The target is a DUF7907 domain-containing protein from an unclassified Peniophora.

Target sequence: MHTSFKSLAVLAAVASASATSFKLKVHVTDFDLTPSIEGQEVSVESDTGYAFLTQAGSGAVFTDPPNSIDTDATGSTTHIHITPGGTATVPSLNVVTFSDEPGTLGVAFDENTALTYEGGVFTVCPASRLDKDGDNNLVSFKSAGQRTIYGCANVELQEATA

Starting minibinder sequence: GLSKEEIMEIVWRLADEIAFKAYKEGEEAEEELKEEFIRKLEEELGVKFSEEDKIYYFALAIGPGSYKLLIKKVIEKVQ

In silico complex, binder last:
Amino acid sequence: MHTSFKSLAVLAAVASASATSFKLKVHVTDFDLTPSIEGQEVSVESDTGYAFLTQAGSGAVFTDPPNSIDTDATGSTTHIHITPGGTATVPSLNVVTFSDEPGTLGVAFDENTALTYEGGVFTVCPASRLDKDGDNNLVSFKSAGQRTIYGCANVELQEATA
Amino acid sequence: GLSKEEIMEIVWRLADEIAFKAYKEGEEAEEELKEEFIRKLEEELGVKFSEEDKIYYFALAIGPGSYKLLIKKVIEKVQ
């Protein structure tokens, strides 16, 4: 079911395959926060489009169009943006965002239902660690080999039933 | 003394700070950044490191994926 994205050779987009609806649930793999974020769910800030964590049961619903992630959580369809950056060792402070611009491709679930992108690692940081306003824990991303920003957690974003 | 958790917090925070400064300031500031990093680390831990260890710890702080090894090595040295 979560492998709803199939062949990419079809030039005529076929509406016959329904996008699978799911939530993204956090599993901490390293450096948990206090209080723990284990089992929290991803949602989207209406004003900024920032992906952030909210309580289990309160997360946004996402869909998996070919090779990417969408949501209607803010009232219209928006698309995931993952923007790697920084150096070989130091990640950018970029937040995973949702907007109406064409989304990041290559975002898919692996065989263990964890969201993947380019072999990197999703992280969750208090907003201040990413130089952002507010008190939310925001979803960020680091490329393989980059350090975890102090005060952030490494996580998997697990496909969960909506 | 300091617990393992306290040492880890100190090392992680200081290494993170210096790695971001090294990213922003570049290779030309490296000796000044090393001196800053080691001074702060020694002050917060209440120890003095050999010159060999100072060089090694700074390299781990700014190197790719090596800050976890730094935490481990400093805990071993201090405790």

Every structure and binding effect described here is a computational prediction, not a measurement.

In the first trial, variant D16A+F20D is predicted to be a severely compromised binder relative to the starting design, which stays the parent (the best design so far). On binder helix 1, Asp16 forms a salt bridge with target Arg147, while Phe20 rests against target Val90, Leu93 and Ile149. Alanine cannot pair with arginine, and aspartate brings charge to a hydrophobic patch. Either could be responsible, but the variant has no reliable bound model to inspect.

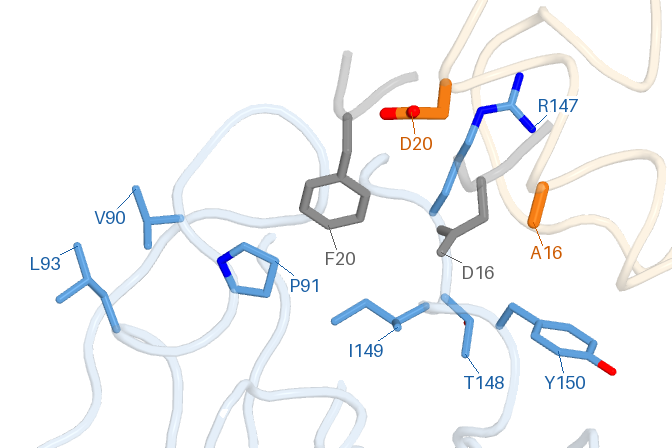
D16A+F20D is shown with old side chains in gray, new ones in orange and target residues, including Val90, Arg147 and Ile149, in blue. Dashes in these pictures mark polar contacts in a single prediction; the text goes by what most predictions agree on, which may be fewer bonds.

Trial 2 sets E9S+Y23L+A61L against the parent: predicted binding is much weaker. In the parent, Glu9 hydrogen-bonds to target Tyr150, Tyr23 lies against target Thr87, and the Ala61 backbone bonds to target Arg147. Serine may be too short to reach Tyr150, but the variant's placement is uncertain and the three effects cannot be separated.

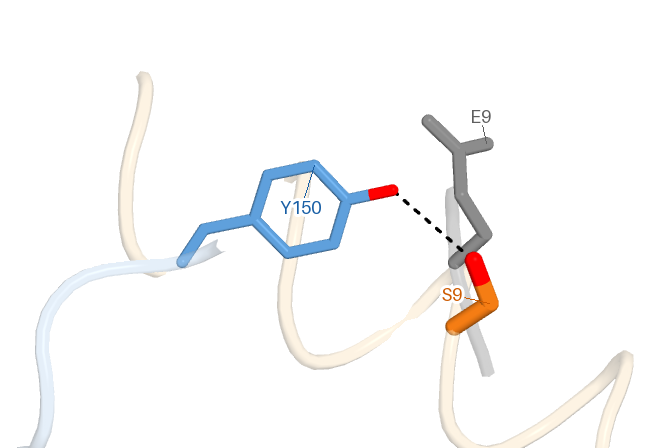
E9S is shown beside target Tyr150.

With W12R+F20D+P64Y in place in trial 3, predicted binding falls sharply. The parent's Trp12 nestles among target Phe31, Thr148, Ile149 and Tyr150, and its loop residue Pro64 meets target Thr89. No dependable complex emerges for the variant. Exchanging the aromatic rings at 12 and 20 for charges plausibly costs much hydrophobic packing.

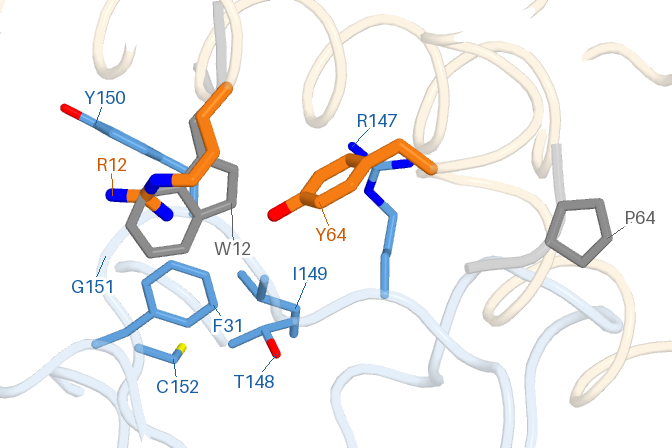
W12R+P64Y is overlaid on the parent's pose near target Phe31, Thr148 and Tyr150.

Trial 4 evaluates W12D+D16S, which is expected to bind far more weakly than the parent. The binder gives up both the Trp12 ring, with its broad contact surface, and the Asp16 charge that pairs with target Arg147. Where the smaller replacements would sit remains unresolved.

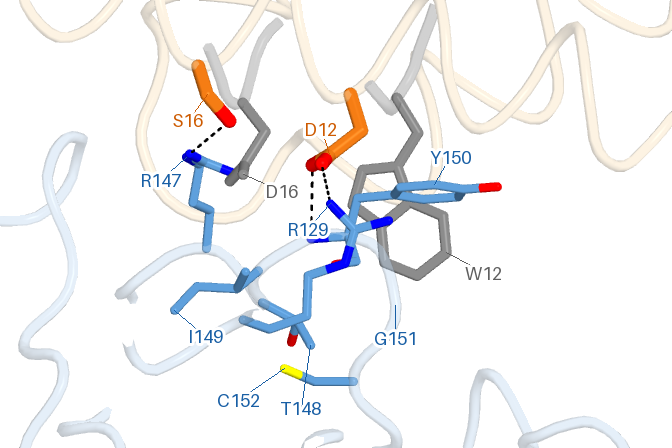
W12D+D16S is shown with the target segment from Arg147 to Cys152.

In terms of predicted binding, F20E+G63Y in trial 5 is a step backward. Glutamate puts an acid where binder Phe20 meets hydrophobic target residues, and tyrosine adds bulk at Gly63, a loop residue that only grazes target Thr89. Poor burial of the charge or strain in the loop could contribute, although no trustworthy bound structure supports either idea.

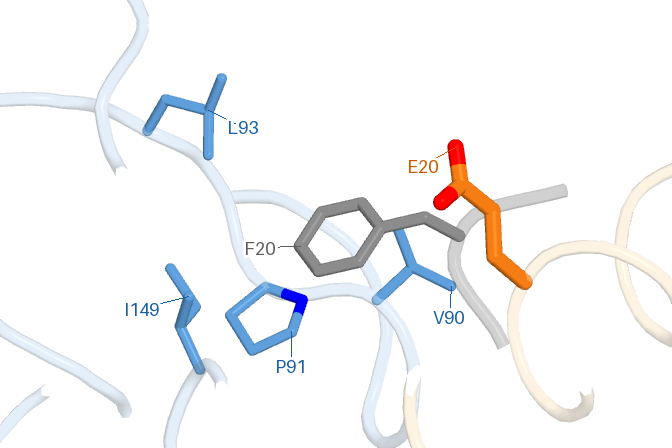
F20E is shown near target Val90, Leu93 and Ile149.

Consider E9D+Y23M, trial 6. It helps predicted binding, and the variant becomes the parent. Binder Asp9 keeps the hydrogen bond and packing with target Tyr150, while Met23 retains target Thr87 and also reaches Val90. The shorter acid may lose less freedom on binding, and flexible methionine may fit better than a rigid ring, but neither mutation is tested alone.

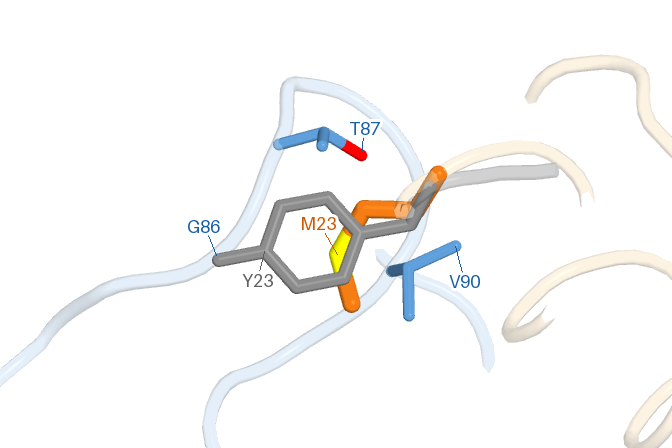
Y23M is shown with target Gly86, Thr87 and Val90.

In trial 7, variant M8L+D16S behaves in the prediction as a much poorer binder than this new parent. Neither methionine nor leucine at binder position 8 contacts the target steadily. Asp16 pairs with target Arg147, packs against Ile149 and Tyr150, and bonds to the Tyr150 backbone, whereas Ser16 merely brushes Tyr150. Binder Ala19, Phe20 and Met23 also lose some packing, and new backbone bonds from Leu60 and Gly63 to target Arg147 apparently do not compensate.

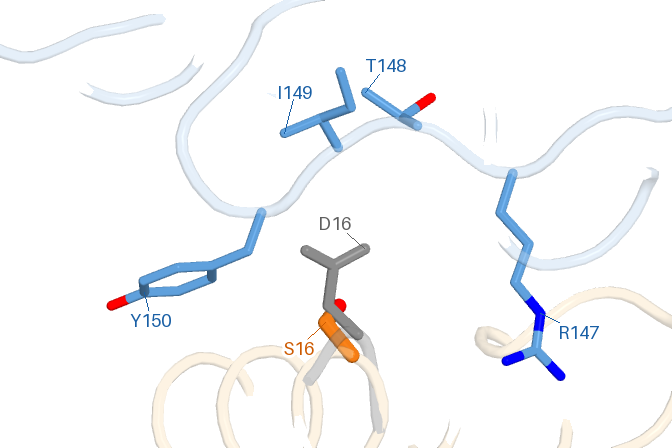
D16S is shown with target Arg147, Ile149 and Tyr150.

Trial 8 compares R13E+D16M+K68R with the parent: computed binding is far weaker. Binder position 13, which lies against target Tyr150, reverses its charge, and position 16 loses its acid. Arginine at 68 could in principle preserve the lysine's salt bridge to target Asp30, but the variant cannot be placed well enough to tell.

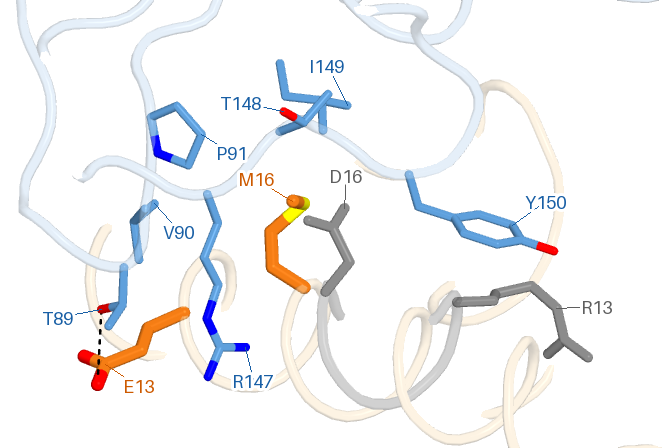
R13E+D16M is shown near target Val90, Arg147 and Tyr150.

With R13Q+Y67M in place in trial 9, modelled binding drops steeply. On binder helix 4, Tyr67 packs against target Phe31, Arg147 and Thr148 and hydrogen-bonds to the Thr148 backbone and side chain. Met67 keeps only the Arg147 contact. Binder Gln13 still leans on target Tyr150, but the Asp16 salt bridge disappears, so the damage may have several sources.

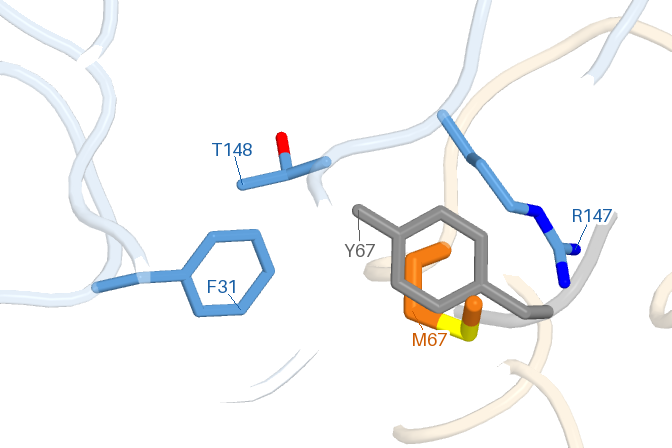
Y67M is shown with target Phe31, Arg147 and Thr148.

Trial 10 evaluates R13Q+A61S, which is predicted to bind more weakly than the parent. Both binder positions keep their contacts, Gln13 with target Tyr150 and the Ser61 backbone with target Arg147. Yet the Asp16 salt bridge is again lost. Since this trial and the previous one share R13Q, Arg13 may help position Asp16, a helical turn away.

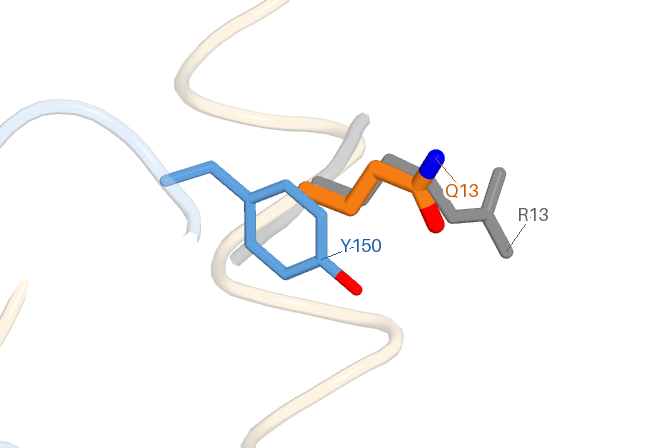
R13Q is shown beside target Tyr150.

For predicted binding, M8L+D16S+M23E in trial 11 is an improvement, and all three mutations carry forward. Binder Glu23 keeps methionine's packing against target Thr87 and Val90 and adds hydrogen bonds to Thr87 and Thr89. Ser16 makes only glancing contact, while binder Trp12, Gly63 and Pro64 gain contacts with target Gly151, Arg147 and Ala88, respectively. This variant differs from that of trial 7 only by M23E, so that mutation accounts for the reversal, probably because a carboxylate is a good hydrogen-bond acceptor for the threonines in this target loop.

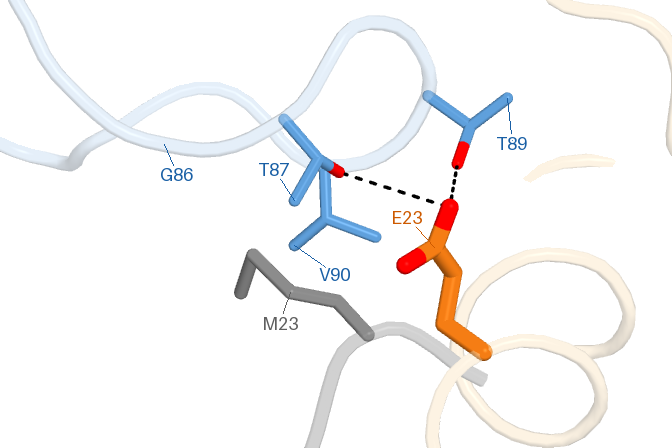
M23E is shown with target Thr87, Thr89 and Val90.

Now take A61V+Y67F, trial 12. It badly hurts predicted binding relative to the updated parent. Binder Val61 keeps the backbone bond to target Arg147. Phe67, lacking the tyrosine hydroxyl, loses the hydrogen bonds to target Thr148 and also leaves Phe31. Binder Glu23 and Pro64 lose contacts with the target's threonine loop. The missing hydroxyl is a likely cause, although valine's bulk may contribute.

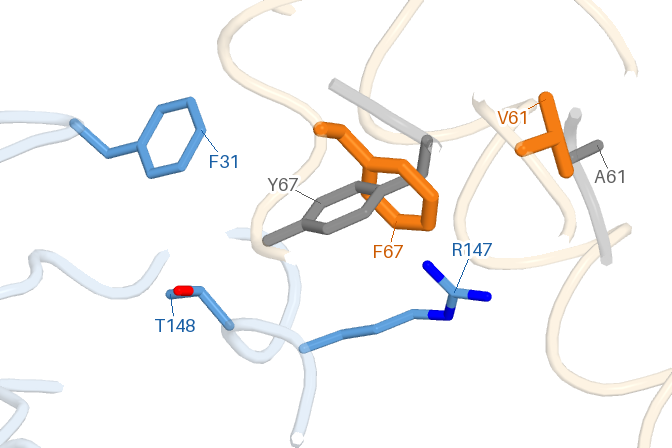
A61V+Y67F is shown with target Phe31, Arg147 and Thr148.

In trial 13, variant G65S+K73E is modelled as an improved binder and becomes the parent. Ser65 lightly touches target Gly145, where the previous parent's glycine has no steady contact, and binder position 73 makes no lasting contact before or after. Packing against target Thr89 passes from binder Pro64 to Glu23. These small shifts do not clearly explain the gain.

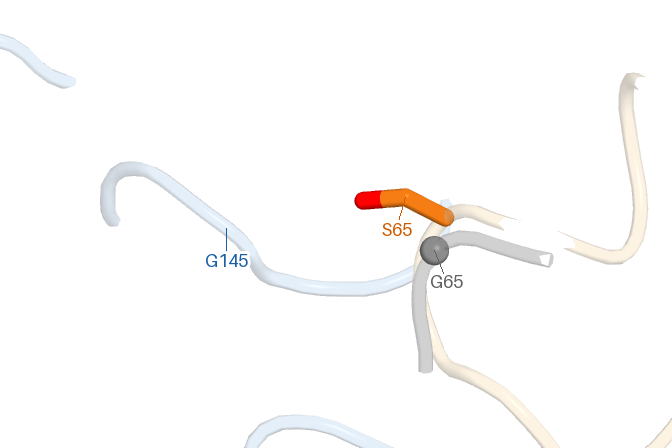
G65S is shown beside target Gly145.

Trial 14 weighs D9A+W12F against the parent: expected binding is much weaker. Alanine cannot make binder Asp9's hydrogen bond to target Tyr150. Phenylalanine, though aromatic, may be too small to span target Phe31 and Thr148 through Gly151 as Trp12 does. The variant finds no convincing bound arrangement, and either mutation could be the cause.

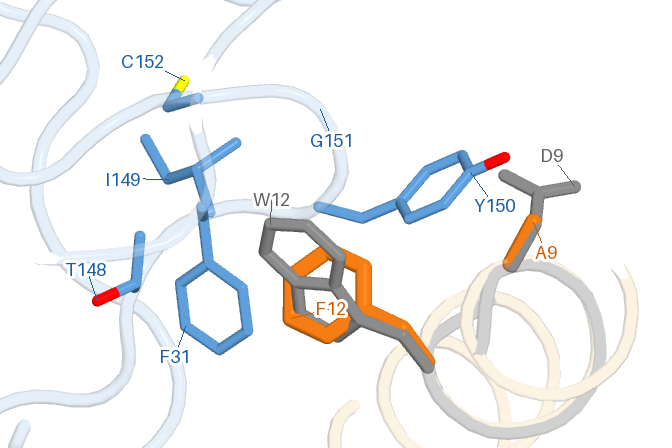
D9A+W12F is overlaid on the parent's pose near target Phe31, Ile149 and Tyr150.

With R13L+S16R+E23Y in place in trial 15, predicted binding falls far below the parent's. The binder loses the carboxylate that bonds to target Thr87 and Thr89 and the arginine that lies against target Tyr150, while Arg16 would bring positive charge near target Arg147. Lost bonds and repulsion are reasonable inferences, but the variant's position on the target is unclear.

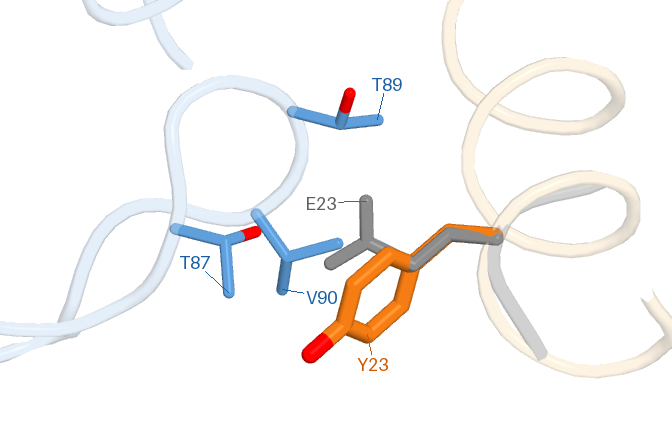
E23Y is overlaid on the parent's pose with target Thr87, Thr89 and Val90.

The best design is therefore the variant from trial 13, which carries M8L+E9D+D16S+Y23E+G65S+K73E relative to the start. It is predicted to bind far better than the starting design, and its interface is modelled with confidence.

Final sequence: GLSKEEILDIVWRLASEIAFKAEKEGEEAEEELKEEFIRKLEEELGVKFSEEDKIYYFALAIGPSSYKLLIKEVIEKVQ

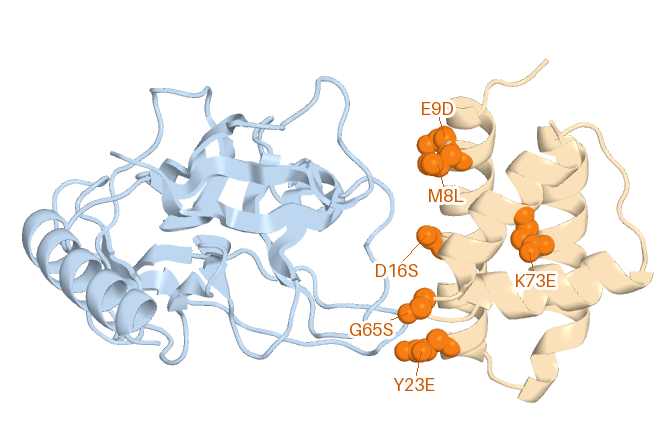
The final complex is shown with the target in pale blue, the binder in pale orange and side chains that differ from the start as orange spheres.

The predictions favor a binder that grips the target loop from Arg147 to Gly151 together with nearby Phe31. On binder helix 1, this means tryptophan at 12 for broad packing, with a short acid at 9 and arginine at 13 against target Tyr150. On helix 4, it means tyrosine at 67 to hydrogen-bond to target Thr148, lysine at 68 to pair with target Asp30, and Ile71 against target Phe31. The small binder residues Ala61 and Gly63 hold target Arg147 through their backbones.

At the target loop from Thr87 to Val90, the predictions favor glutamate at binder position 23 for the threonines, phenylalanine at 20 for Val90 and proline at 64 for Ala88. They disfavor variants with an acid at 20, a smaller or charged residue at 12, or a side chain without the tyrosine hydroxyl at 67, although each of these appears only alongside other mutations. Giving up binder Asp16 is favorable only in designs that combine Ser16 with Glu23, so the value of a salt bridge has to be judged with the rest of the interface.